# Mutating a nanobody at its interface with primosomal replication protein N

The starting design was a 118-residue nanobody modelled against a patch of strands and loops on primosomal replication protein N.

Target sequence: MGTNRLSLSGVVKERSALRYTPVGLPALDLVIEHQSVVQEEGVPRKVTMDCKSVCIGTLAAQAQQLAMDEPVDFQGFLAPARNGRGLVFHITLIQRANPAVPD

Starting design: QLQLVESGGGLVQAGGSLRLSCTASGSVEYQGWFRQGPGKEREFVASIRVSDGSTYYADSVKGRFTISRDNAKNTLYLQMNSLKSEDTAVYYCAATDDDDPYFGTQHWGKGTRVTVSS

The predicted pose of the binder on its target:
């Protein structure tokens, strides 16, 4: 069995209405906007992308309360989209990227 | 386009039984029941996966409720036994043709009212 873990920072750009799965779990569909600079072969590379995502279960309520444009660290795994086109980031943990800002 | 027509709701004494029905107008992969009691949020009751007959129940109804389906009639049944006052709710039929038990978008019926009196 292989490893399937993704950590990705970003902000919520789009959020669906809450829906319910056929077995009774709440689910929330999201689009996460990500920006970073990474090193690849010693060369800095700017990465900007929108990441299609979903939160299922108790995490859906937490995701529903995130502010738009609030920086967040997401963790989870990747799986194929149900329509067969691309990947969906299944989020399993939500952490604030900026835990303290004095007023 | 998918239509779900519920029937079988009514008034019943505590300890009694009722049987709900839900006929779907088109192809479905999951069909099930949710309920919403007075002042409460909608909650899952039971569902069935059409392709393999797997059933799923909320803990609060296990052993008292039985879900079943007549595939030829495209009709779902919920046999409710040993009814309690807390089972009082509007019962909604839900269905989807999506095969993902955690992702599918569901269609909803109009609901049928069940009242359990003491």
């Amino acid at each position: 069995m292989g490893t399937n873990r993704l950590s990705l920072s970003g902000v919520v750009k789009e959020r669906s209405a809450l829906r319910y799965t056929p077995v009774g779990l709440p689910a929330l569909d999201l689009v996460i906007e990500h920006q970073s600079v990474v090193q690849e072969e010693g060369v800095p590379r700017k990465v900007t992308m929108d990441c299609k995502s979903v939160c299922i279960g108790t995490l859906a309520a937490q995701a529903q309360q995130l502010a738009m444009d609030e920086p967040v660290d997401f963790q989870g795994f990747l799986a194929p989209a149900r329509n067969g086109r691309g990947l969906v980031f299944h989020i399993t943990l939500i952490q604030r990227a900026n835990p303290a800002v004095p007023d | 386009q998918l239509q779900l027509v519920e029937s079988g709701g009514g008034l019943v004494q505590a300890g009694g039984s009722l049987r709900l029905s839900c006929t779907a107008s088109g192809s479905v992969e999951y069909q099930g029941w949710f309920r919403q009691g007075p002042g409460k949020e909608r909650e899952f009751v039971a569902s069935i996966r059409v392709s393999d007959g797997s059933t799923y129940y909320a803990d609060s109804v296990k052993g008292r409720f039985t879900i079943s389906r007549d595939n030829a009639k495209n009709t779902l049944y919920l046999q409710m036994n040993s009814l309690k006052s807390e089972d009082t709710a509007v019962y909604y039929c839900a269905a989807t043709d999506d095969d993902d038990p955690y992702f599918g978008t569901q269609h909803w019926g109009k609901g049928t009212r069940v009242t359990v009196s003491s």

Residues are numbered sequentially along each chain, without antibody numbering conventions. The binder gathered around target residues Tyr20 to Gly24, touching them with Tyr30, Phe34, Phe44, Ser47 and Tyr56. Its third complementarity-determining region (CDR3) met the same stretch, reached a hydrophobic patch around target Ile56, and formed salt bridges to target Arg82. All structures and binding effects described here were computed, and none was measured.

## Gln106→Arg

Binder Gln106, late in CDR3, hydrogen-bonded to the backbone of target Tyr20. In the Gln106→Arg variant, predicted binding was weaker than in the reference, meaning the best design so far (here the starting design). No reliable pose emerged. Arginine may have been too long to preserve the bond.

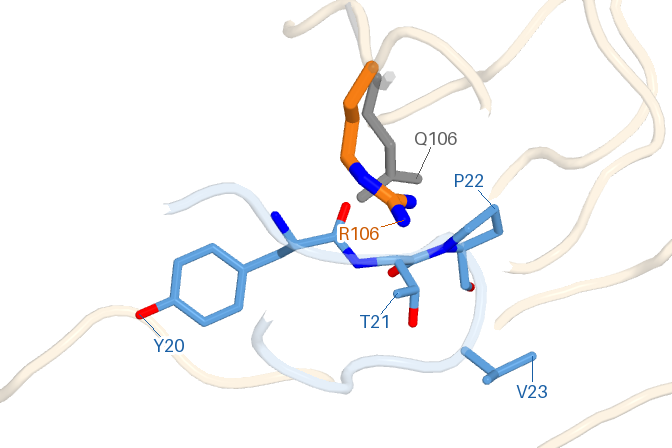
Gln106→Arg overlaid on the reference pose near target Tyr20 to Val23, with the old side chain gray, the new one orange and target residues blue. Throughout, dashed lines are the polar contacts of just the one model drawn; a bond that most other predictions lack is treated as absent in the text.

## Phe103→Glu

Binder Phe103 rested against target Val54 and Arg82. Mutation to glutamate was predicted to leave binding about unchanged. Glu103 kept the Arg82 contact but lost Val54, so a favorable charge perhaps offset the lost hydrophobic packing. The reference kept phenylalanine.

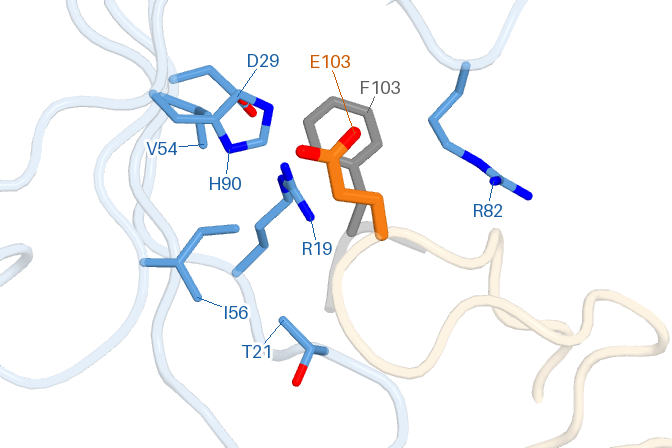
Phe103→Glu among target Val54, Ile56, Arg82 and His90.

## Thr96→Ile and Asp100→Glu

Binder Thr96 touched target Pro22, while Asp100 lay against target Arg82 in a salt bridge. The computed result of Thr96→Ile with Asp100→Glu was weaker binding. The variant could not be placed reliably, and either larger side chain might have been responsible.

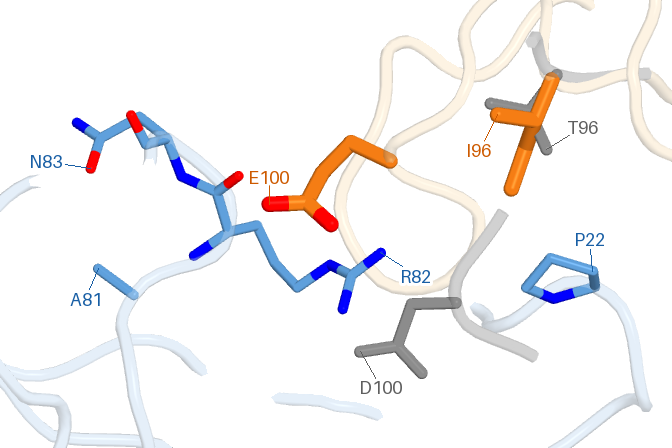
Thr96→Ile and Asp100→Glu overlaid on the reference pose near target Pro22 and Arg82.

## Tyr30→Trp and Gln106→Arg

Binder Tyr30, in CDR1, leaned on target Pro22, and Gln106 bonded to the target backbone. With tryptophan and arginine in their places, modelled binding was weaker than in the reference. The pose was uncertain. Because Arg106 had already been unfavorable alone, little could be learned about Trp30.

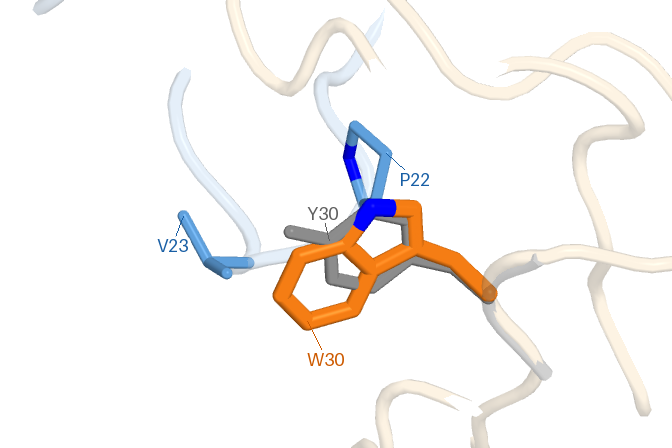
Tyr30→Trp overlaid on the reference pose beside target Pro22 and Val23.

## Tyr102→Phe and Gly104→Tyr

Binder Tyr102 covered target Leu25 and Ile56, whereas Gly104 only grazed target Arg19, Tyr20 and Pro22. Tyr102→Phe with Gly104→Tyr was predicted to make little difference to binding, and neither was kept. Phe102 held the same contacts, suggesting that the hydroxyl was dispensable. Tyr104 met Arg19 without evident net benefit.

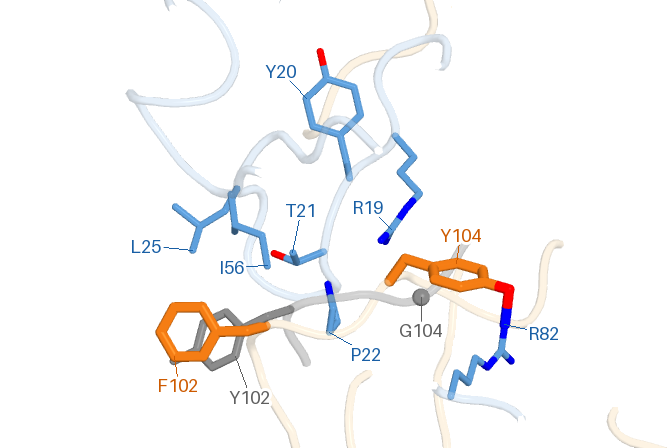
Tyr102→Phe and Gly104→Tyr with target Arg19, Leu25 and Ile56.

## Ser47→Met and Tyr102→Trp

Binder Ser47 hydrogen-bonded to the backbone of target Pro22, and Tyr102 lay on target Leu25 and Ile56. Enlarging them to methionine and tryptophan lowered the expected affinity. No dependable complex was found. Methionine lacks serine's hydroxyl and tryptophan might have crowded its site, but the effects were not separated.

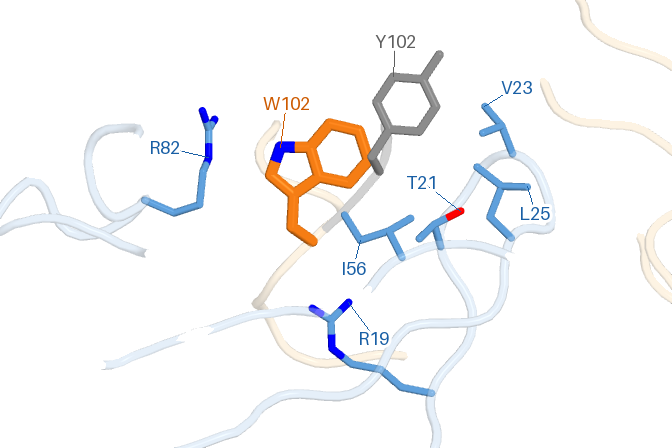
Tyr102→Trp overlaid on the reference pose near target Arg19, Leu25 and Ile56.

## Pro101→Ser

Binder Pro101, midway along CDR3, contacted target Val23. In the serine variant, predicted binding was weaker than in the reference. Its placement was unresolved. Proline offers a nonpolar ring and restricts the backbone, and either property may have mattered.

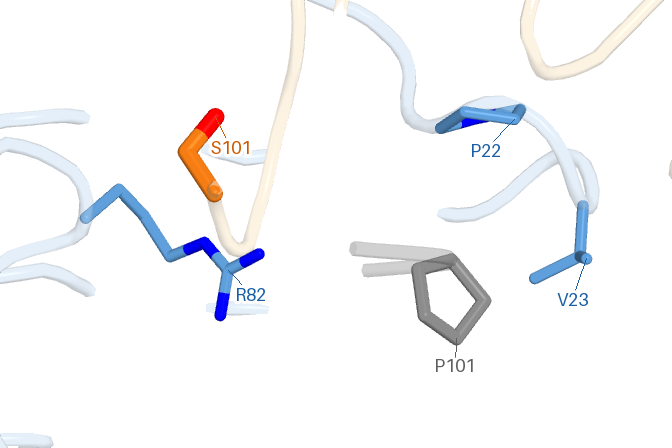
Pro101→Ser overlaid on the reference pose near target Pro22, Val23 and Arg82.

## Gln106→Trp

Binder Gln106 still met the target through its hydrogen bond to the Tyr20 backbone. Mutation to tryptophan was predicted to strengthen binding. Trp106 preserved that bond and also lay against target Thr21 and Pro22. The indole probably suited this site because it combines a hydrogen-bond donor with a broad packing surface. This variant became the reference.

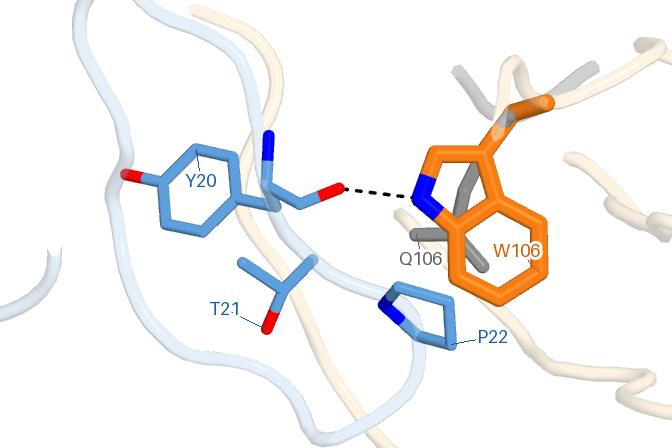
Gln106→Trp beside target Tyr20, Thr21 and Pro22.

## Tyr56→Arg

Binder Tyr56, at the edge of CDR2, sat against target Val23. The calculation pointed to much weaker binding for Tyr56→Arg. It gave no trustworthy pose, but a flexible, charged side chain was plausibly a poor substitute for an aromatic ring beside valine.

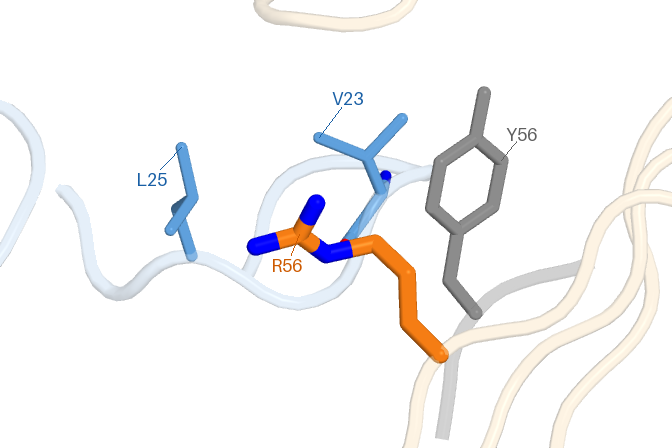
Tyr56→Arg near target Val23 and Leu25.

## Tyr56→Ile and Trp106→Leu

Binder Tyr56 contacted target Val23, and Trp106 spanned target Tyr20 to Pro22. With isoleucine and leucine replacing them, computed binding was weaker than in the reference. The geometry remained unsettled, and losing either aromatic side chain could have contributed.

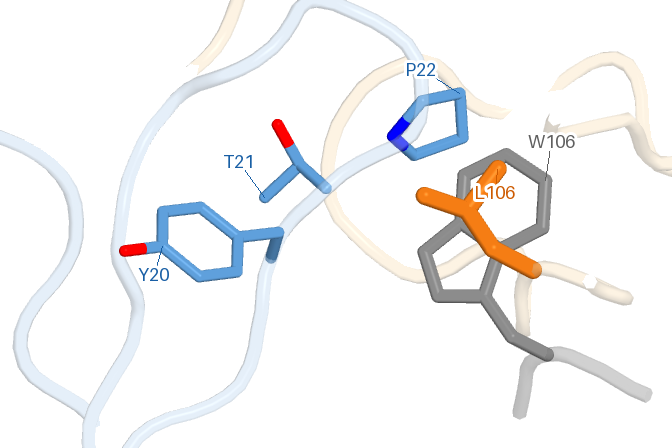
Trp106→Leu near target Tyr20, Thr21 and Pro22.

## Tyr102→Ile

In the current reference, binder Tyr102 touched target Leu25 and Ile56, while its backbone hydrogen-bonded to target Arg19. Tyr102→Ile was predicted to strengthen binding. Ile102 retained the backbone bond and the Ile56 contact but gave up Leu25. The contacts did not explain the gain, although a compact hydrophobic group may have fitted more easily. Ile102 joined Trp106 in the reference.

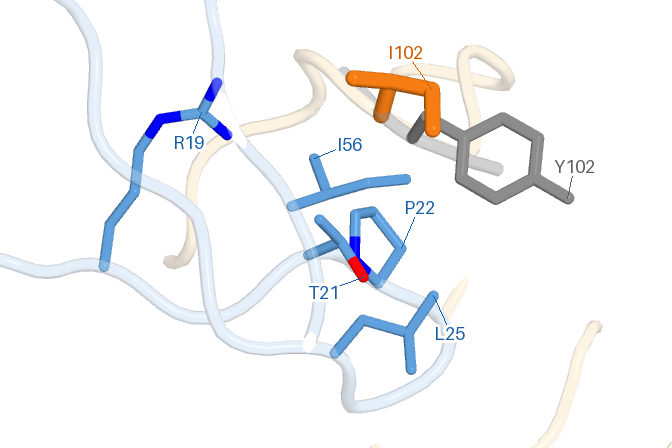
Tyr102→Ile with target Arg19, Leu25 and Ile56.

## Trp106→Ile

Binder Trp106 bonded to the backbone of target Tyr20 and covered Thr21 and Pro22. With isoleucine there, expected affinity fell sharply. Ile106 kept only the Thr21 contact, and binder Phe44 parted from target Tyr20. New contacts from binder Thr96 to target Pro22 and from binder Phe103 to target Val88 apparently could not replace the indole's hydrogen bond and breadth.

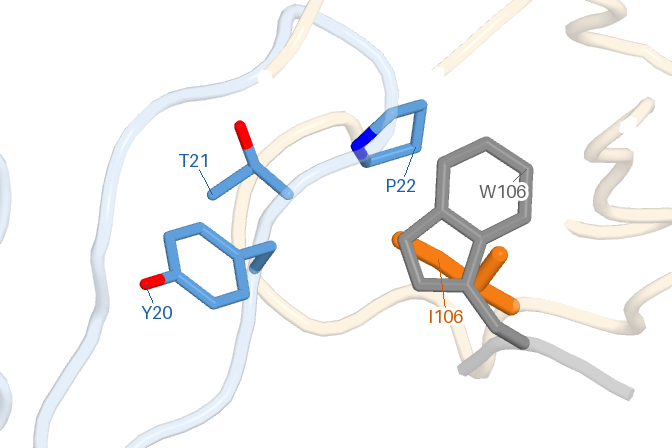
Trp106→Ile beside target Tyr20, Thr21 and Pro22.

## Phe103→Gly and Trp106→Phe

Binder Phe103 now rested on target Val54 and His90, with Trp106 still along target Tyr20 to Pro22. In the variant carrying Gly103 and Phe106, predicted binding was far weaker than in the reference. No credible pose resulted. Glycine removed a packing surface and phenylalanine lacked the indole's donor, so either could have caused the decline.

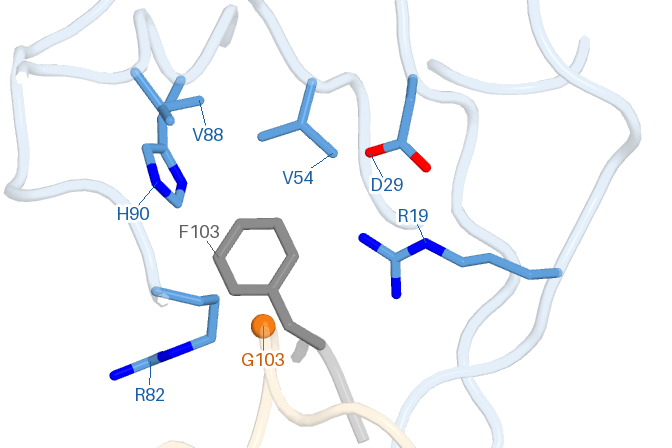
Phe103→Gly among target Val54, Arg82, Val88 and His90.

## Trp106→Leu

Leucine was next substituted alone for binder Trp106, the partner of target Tyr20, Thr21 and Pro22. The mutation was predicted to weaken binding. Leu106 touched Tyr20 and Pro22, and binder Thr96 gained contact with Pro22, but the hydrogen bond disappeared. Better packing may explain why leucine cost less than isoleucine.

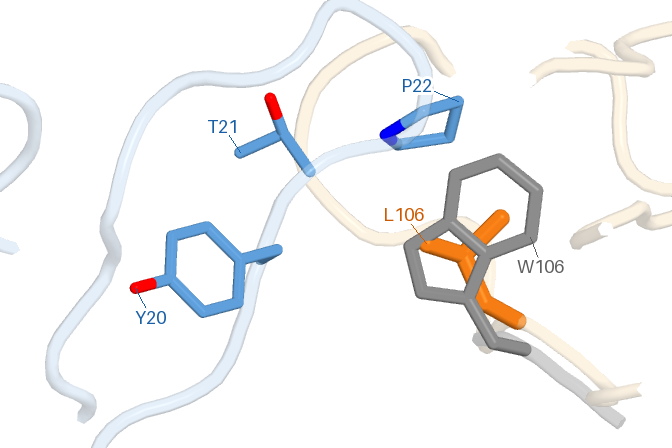
Trp106→Leu beside target Tyr20, Thr21 and Pro22.

## Asp100→Leu and Phe103→Leu

Binder Asp100 formed a salt bridge with target Arg82, and Phe103 contacted target Val54 and His90. Changing both to leucine reduced the computed affinity. Leu100 merely brushed target Pro22 and Leu103 scarcely reached target Arg19, although binder Thr96 gained contact with Pro22. The lost charge pair, the lost aromatic packing or both were the likely cause.

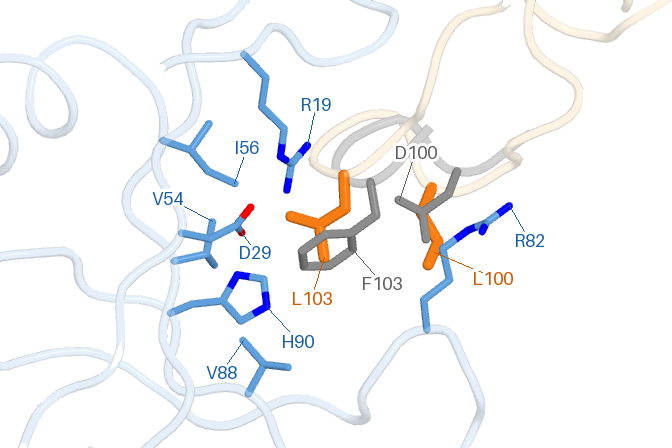
Asp100→Leu and Phe103→Leu with target Arg19, Val54, Arg82 and His90.

## Trp106→Glu

Binder Trp106 supplied both packing and a hydrogen bond along target Tyr20 to Pro22. In the glutamate variant, modelled binding was far weaker than in the reference. Its position was uncertain, but a carboxylate can neither donate a hydrogen bond nor offer a broad nonpolar face, which probably accounted for the loss.

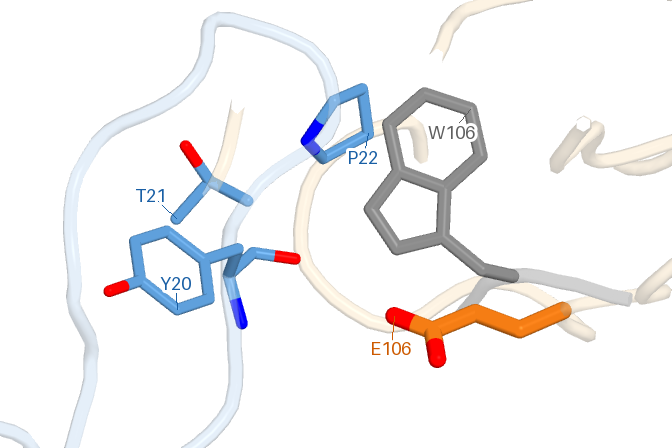
Trp106→Glu overlaid on the reference pose near target Tyr20, Thr21 and Pro22.

## Tyr30→Ile and Asp100→Gln

Binder Tyr30 lay against target Pro22 and Val23, while Asp100 paired with target Arg82. Tyr30→Ile with Asp100→Gln was predicted to weaken binding greatly. No reliable arrangement was obtained. An aromatic ring and a negative charge were removed together, so neither could be singled out.

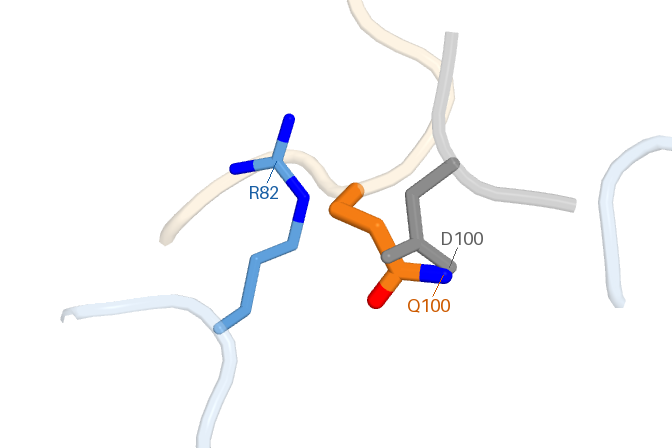
Asp100→Gln overlaid on the reference pose beside target Arg82.

## Glu29→Tyr and Thr105→Arg

Neither binder Glu29, in CDR1, nor Thr105, in CDR3, touched the target consistently. The calculation pointed to much stronger binding for Glu29→Tyr with Thr105→Arg, and this variant became the reference. Tyr29 still made no lasting contact, and Arg105 lay near target Arg82, an ordinarily repulsive pairing.

Elsewhere, binder Asp97 gained a salt bridge to Arg82, while Asp100 stopped packing against it. Binder Thr96 met target Pro22, and binder Phe103 reached target Val88. The mutated residues' own contacts did not explain the gain. A rearrangement of CDR3 might have, but neither mutation was tested alone.

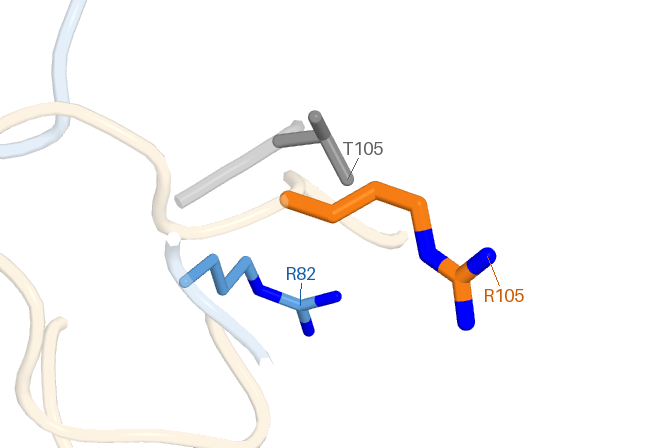
Thr105→Arg beside target Arg82.

## The resulting design

The best design carried Glu29→Tyr, Tyr102→Ile, Thr105→Arg and Gln106→Trp. Its interface was modelled with confidence, and its predicted binding was far stronger than that of the starting design.

Final design: QLQLVESGGGLVQAGGSLRLSCTASGSVYYQGWFRQGPGKEREFVASIRVSDGSTYYADSVKGRFTISRDNAKNTLYLQMNSLKSEDTAVYYCAATDDDDPIFGRWHWGKGTRVTVSS

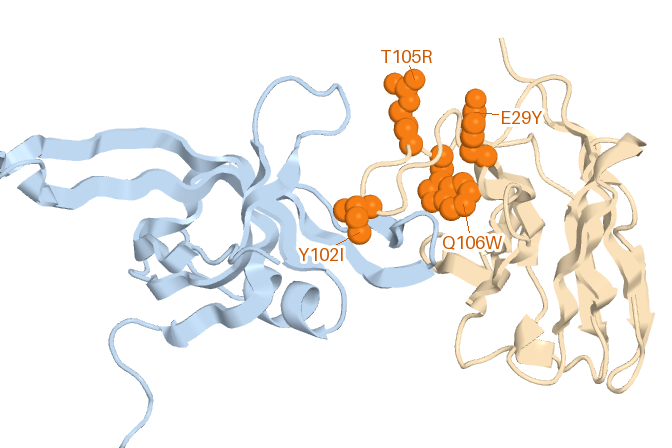
The whole final complex, with the target pale blue, the binder pale orange and side chains that differ from the start as orange spheres.

## What the target wants from a binder

The predictions favored aromatic side chains around target Tyr20 to Gly24, supplied by binder Tyr30, Phe34, Phe44, Tyr56 and Trp106, with hydrogen bonds from Ser47 and Trp106 to the target backbone. The evidence was clearest at binder position 106, where a broad ring bearing a donor outperformed glutamine, and aliphatic or charged replacements fared poorly. Phe34 and Phe44 were never varied.

Against target Ile56, the predictions favored a compact hydrophobic residue, isoleucine, at binder position 102. Binder Phe103 covered target Val54, Val88 and His90, although glutamate was tolerated there in the starting design. Target Arg82 was paired with acidic CDR3 residues, finally Asp97 and Asp98. Binder Tyr29 and Arg105 were supported only as a pair.

The predictions argued against arginine at binder position 56, serine in place of Pro101, and giving up the indole at 106. Mutations at binder positions 30, 47, 96 and 100 also warranted caution, though they were tested only alongside other changes.